# Side-chain variants of a minibinder against an attractin/MKLN-like β-propeller

The target was an attractin/MKLN-like β-propeller domain-containing protein from Euteleostomi, or possibly one domain of it: MPYNSAHHCVVEVENFLFVLGGEDQWNPNGKHSTNFVSRYDPRFNSWIQLPPMQERRASFYACRLEKHLYVIGGRNETGYLSSVECYNLETNEWRYVSSLPQPLAAHAGAVHNGKIYISGKSFLHFLLQRGVHNGEYVPWLYCYDPVMDVWARKQDMNTKRAIHTLAVMNDRLYAIGGNHLKGFSHLDVMLVECYDPKGDQWNILQTPILEGRSGPGCAVLDDSIYLVGGYSWSMGAYKSSTICYCPEKGTWTELEGDVAEPLAGPACATVILPACVPYNK

The starting design was a 65-residue minibinder: MSEKTKLMEKRGLQLEFVVLARHKKTGKIKPFTTNNYKLPESLQEIEDSDYRVITIVRFVVIKGN

The site lay mainly along target strands. Target V10, L17, Y40 and W47 formed one largely hydrophobic patch, and A219, L221, Y226 and V228 formed another, with acidic D222 and E261 in nearby loops. The binder met this surface with three strands and two helices. Every structure and every effect on binding described here was predicted by computation rather than measured.

## F17→I + P40→M

Binder F17, in strand 1, rested on target L17 and Y40, while binder P40, in helix 2, grazed target P42 and R43. The double mutant was superior to the start by the score and became the current lead. I17 held no steady contact, but M40 packed against target P42 and R43, and binder T33 gained a hydrogen bond to the target A260 backbone. Methionine's reach may have helped, although neither mutation was tested alone.

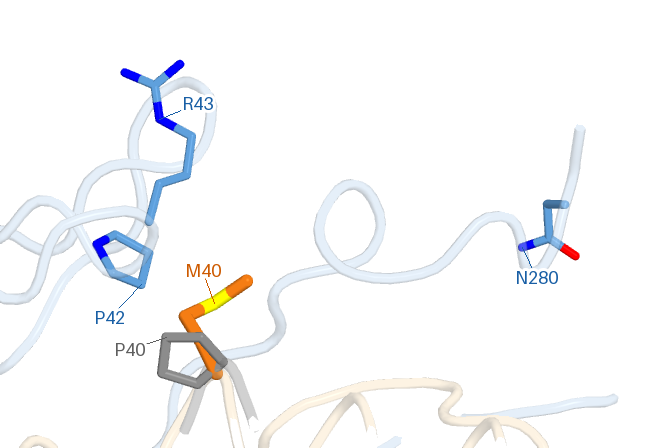
P40→M beside target P42, R43 and N280, with the old side chain gray, the new one orange and target residues blue. The close-ups each come from a single predicted structure, whose polar contacts are dashed; the discussion ignores those that don't recur across predictions.

## E16→L + V18→L

In binder strand 1, E16 brushed target E261, and V18 sat against target V228 and V259. By the score, this design was far inferior to the current lead and was dropped. It could not be placed reliably on the target, so no contacts explained the loss or showed which mutation caused it.

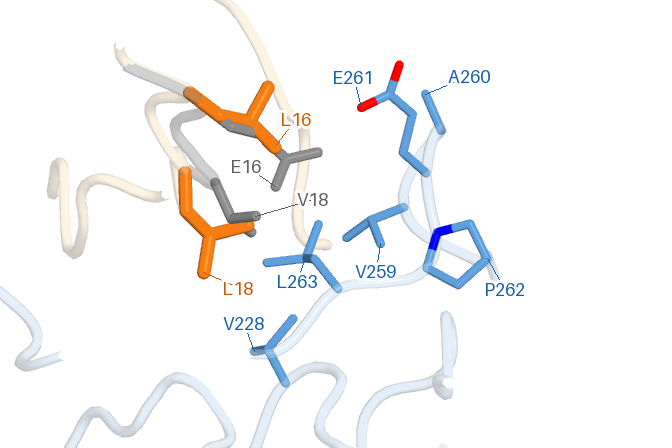
E16→L + V18→L with target V228 and V259 through L263.

## V57→L

Binder V57, in strand 3, touched target A219 and V228 and made a backbone hydrogen bond to target T270. Leucine proved inferior by the score, and valine stayed. L57 kept the packing and added target G217, but the hydrogen bond disappeared as the binder shifted. The smaller, β-branched valine probably suited this closely held strand better.

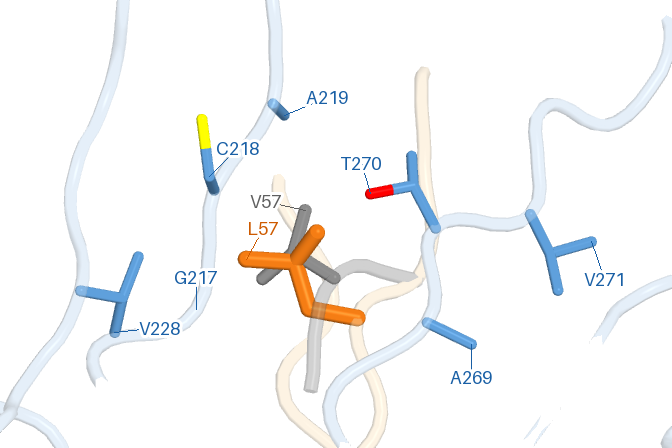
V57→L among target G217, A219, V228 and T270.

## V18→M

Binder V18, the strand 1 neighbor of target V228 and V259, was next mutated alone. The design was comparable to the current lead by the score and was not kept. In a shifted pose, M18 reached target P262 and L263, while binder L20 and T33 picked up target V228 and V259, respectively. These neighbors may have compensated for the missing valine.

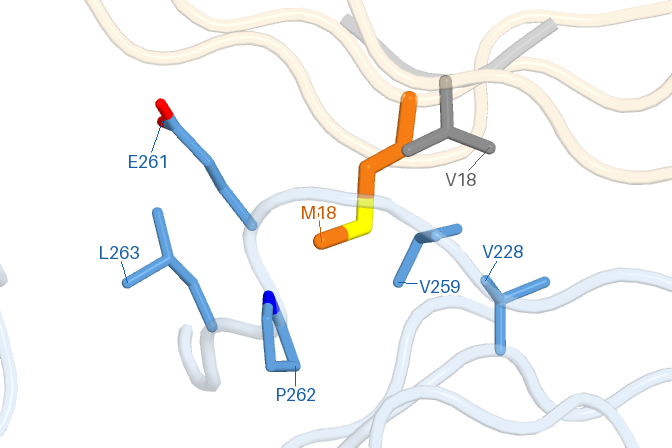
V18→M with target V228, V259, P262 and L263.

## K30→N

Binder K30, in strand 2, made only glancing contact with target E256 and G257. The score rated asparagine inferior, so lysine remained. N30 formed a hydrogen bond to the target G257 backbone, while binder N36 lost its bond to target N45. The exchange may have been unfavorable, and asparagine is also generally a poor strand former.

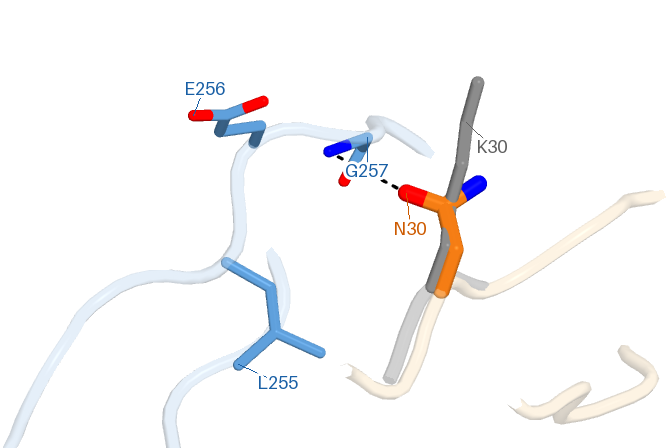
K30→N beside target L255, E256 and G257.

## R22→I

Binder R22, in strand 1, formed a salt bridge with target D222. With isoleucine there, the design was inferior by the score and was set aside. I22 leaned on target Y226, and the binder moved, taking its L13 and L15 off target W47. The new hydrophobic contact apparently did not replace the charge pair.

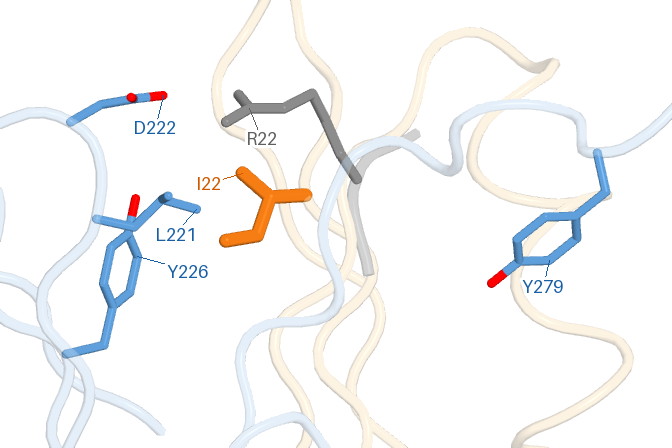
R22→I near target L221, D222 and Y226.

## L15→F + V61→M

Binder L15, in strand 1, lay against target W47, and binder V61, in strand 3, against target H8. The pair left the score about level, and the current lead stood. F15 kept target W47 and added target M1, while M61 reached target N4, S5 and W26. The pose shifted and binder L13 left target W47, so gains and losses may have cancelled.

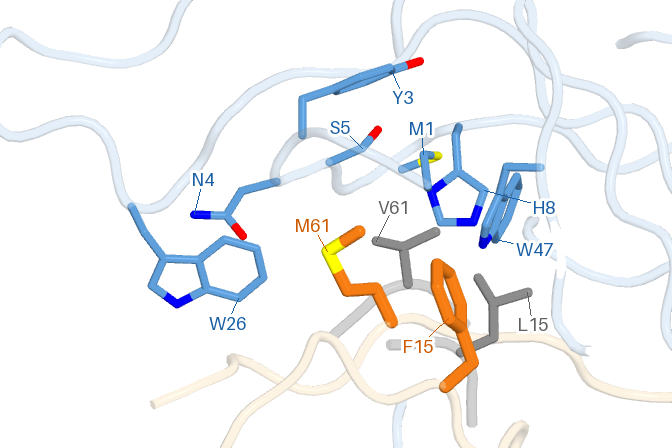
L15→F + V61→M with target M1, N4, S5, H8, W26 and W47.

## N36→T + G64→F

Binder N36, in helix 2, met target Y40 through packing and a backbone hydrogen bond, and also bonded to target N45. Binder G64, in a loop, skimmed target W26. This combination was inferior by the score and went no further. T36 preserved the contacts with target Y40 but not N45, and F64 settled on target Q25. The lost hydrogen bond or reduced loop flexibility could have been responsible.

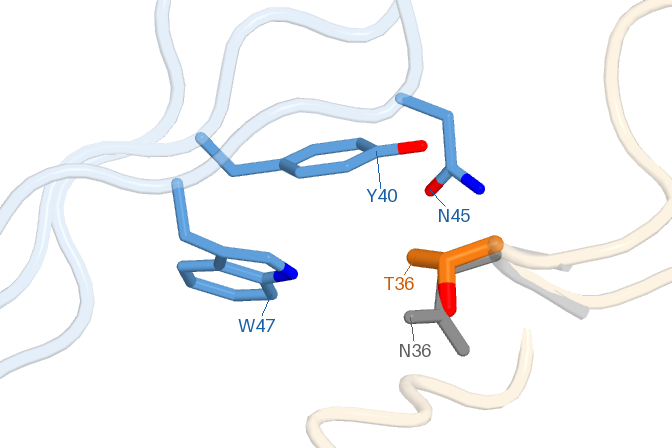
N36→T beside target Y40, N45 and W47.

## M8→F

In the current lead, binder M8 of helix 1 had no stable partner on the target. Phenylalanine was roughly equivalent by the score, and methionine was retained. F8 only brushed target W26, probably burying too little surface to matter.

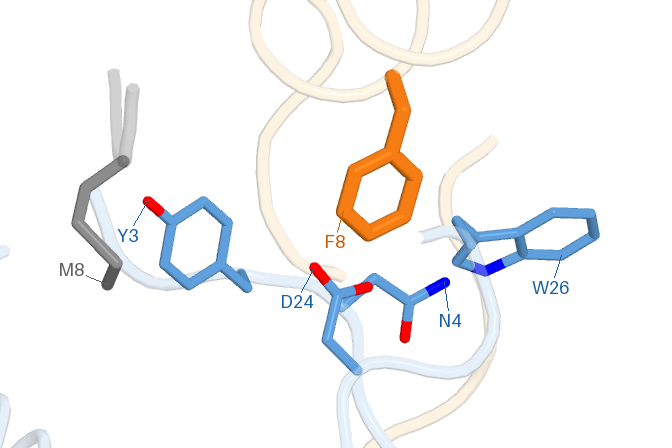
M8→F near target Y3, N4, D24 and W26, with the old binder laid onto the new pose.

## K4→Y

Binder K4, also in helix 1, likewise lacked a steady target contact. Tyrosine was superior by the score, and this design became the current lead. Y4 hydrogen-bonded to target S38 and packed against target S38, W47, I48 and Q49, while binder S2 and T5 gained hydrogen bonds to the target W47 backbone. An aromatic ring with a hydroxyl tip seemed to suit this partly polar patch and may have anchored the helix.

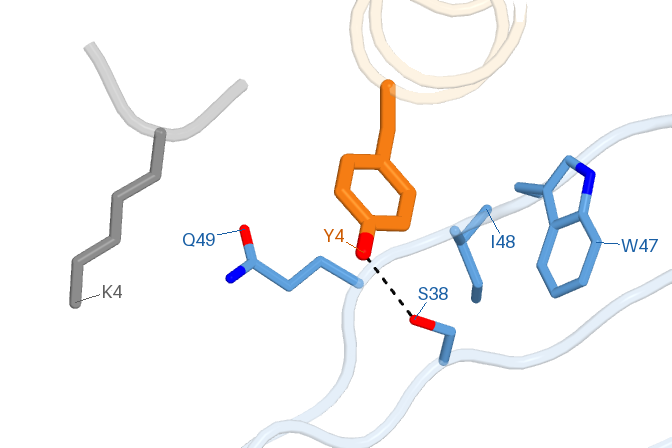
K4→Y with target S38, W47, I48 and Q49, the old binder superimposed on the new pose.

## T33→S + I54→A

Binder T33, in strand 2, touched target A260 and hydrogen-bonded to its backbone. Binder I54, in strand 3, rested on target L221. By the score, the smaller pair was superior, and both mutations were carried forward. S33 and A54 kept the same contacts, while binder L15 gained packing against target V10, L17 and V19. Less bulk may have let the strands settle better, but neither mutation could be credited separately.

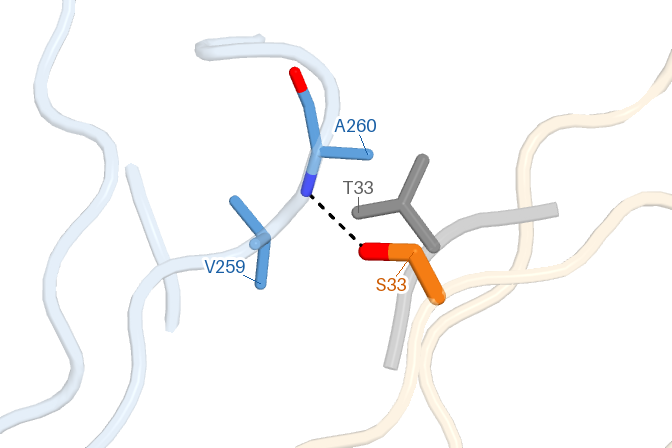
T33→S beside target V259 and A260.

## Q44→Y

Binder Q44, in helix 2, made no lasting contact with the target. The tyrosine design was inferior to the current lead by the score and was discarded. Y44 only grazed target P278 and K281, and the pose shifted, separating binder L15 from target V10, L17 and V19. That lost packing plausibly outweighed a marginal new contact.

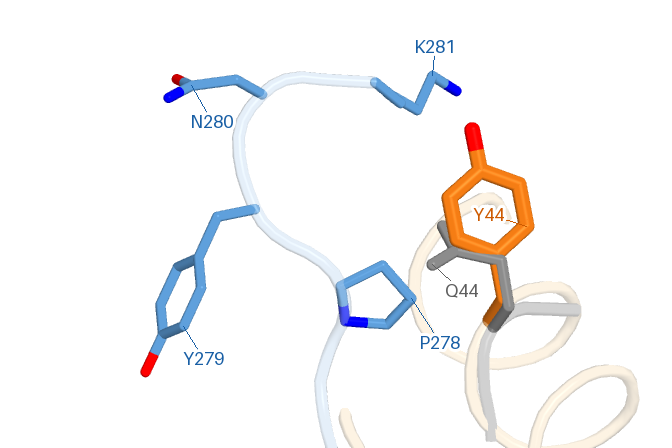
Q44→Y near target P278 through K281.

## T55→Y

Binder T55, in strand 3, hydrogen-bonded to the backbone of target V271. Tyrosine came out about even by the score and was not adopted. Y55 gave up that bond and lay against target A219, L221 and I272, apparently a balanced trade of polar contact for hydrophobic burial.

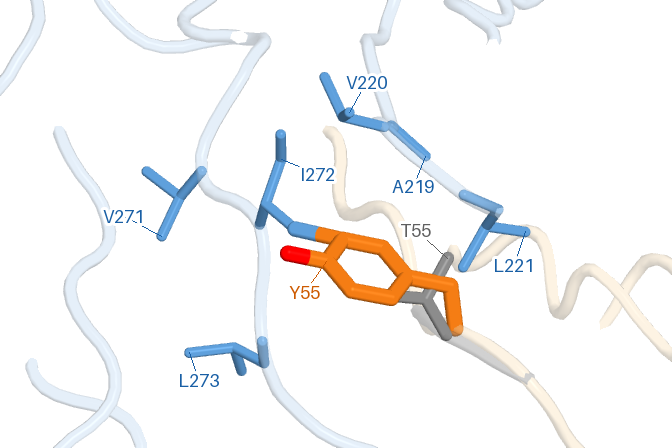
T55→Y among target A219, L221, V271 and I272.

## R58→V

Binder R58, in strand 3, pressed against target E12 and L17. Valine was superior by the score and entered the current lead. V58 packed against target V10 and L17 and made a backbone-to-backbone hydrogen bond with target A269. A compact, strand-favoring side chain probably fitted these nonpolar neighbors better and let the main chains pair.

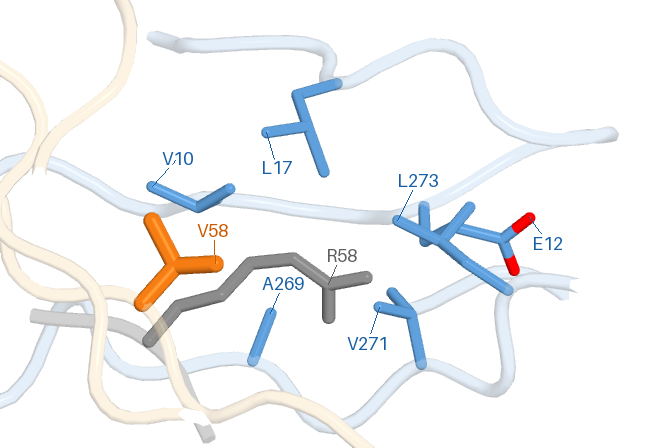
R58→V with target V10, E12, L17 and A269.

## The final design

The best design carried K4→Y + F17→I + T33→S + P40→M + I54→A + R58→V. It was far superior to the start by the score, and its interface was predicted with confidence.

Its sequence was: MSEYTKLMEKRGLQLEIVVLARHKKTGKIKPFSTNNYKLMESLQEIEDSDYRVATIVVFVVIKGN

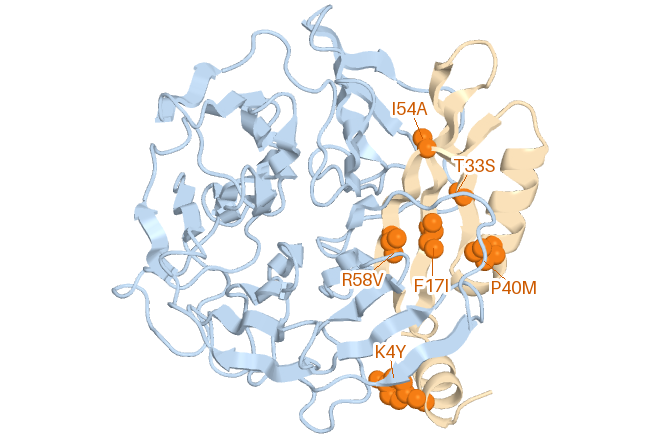
The final complex, with the target pale blue, the binder pale orange and side chains that differ from the start as orange spheres.

## What the target wanted from a binder

The predictions favored hydrophobic strand residues across both patches: binder L15 and V58 around target L17, binder V18 and F59 on target V228, and binder L20 and I29 on target L221 and Y226. Compact valines were preferred at binder positions 57 and 58, and the small S33 and A54 were favored as a pair, as were I17 and M40. Around this core, the models favored binder Y4 against target S38 and W47, and the positive charge of binder R22 opposite target D222.

The predictions argued against leucine at binder position 57, isoleucine at 22, asparagine at 30 and tyrosine at 44, as well as N36→T + G64→F and especially E16→L + V18→L. Larger side chains at binder positions 8 or 55, or at 15 and 61 together, brought no predicted benefit.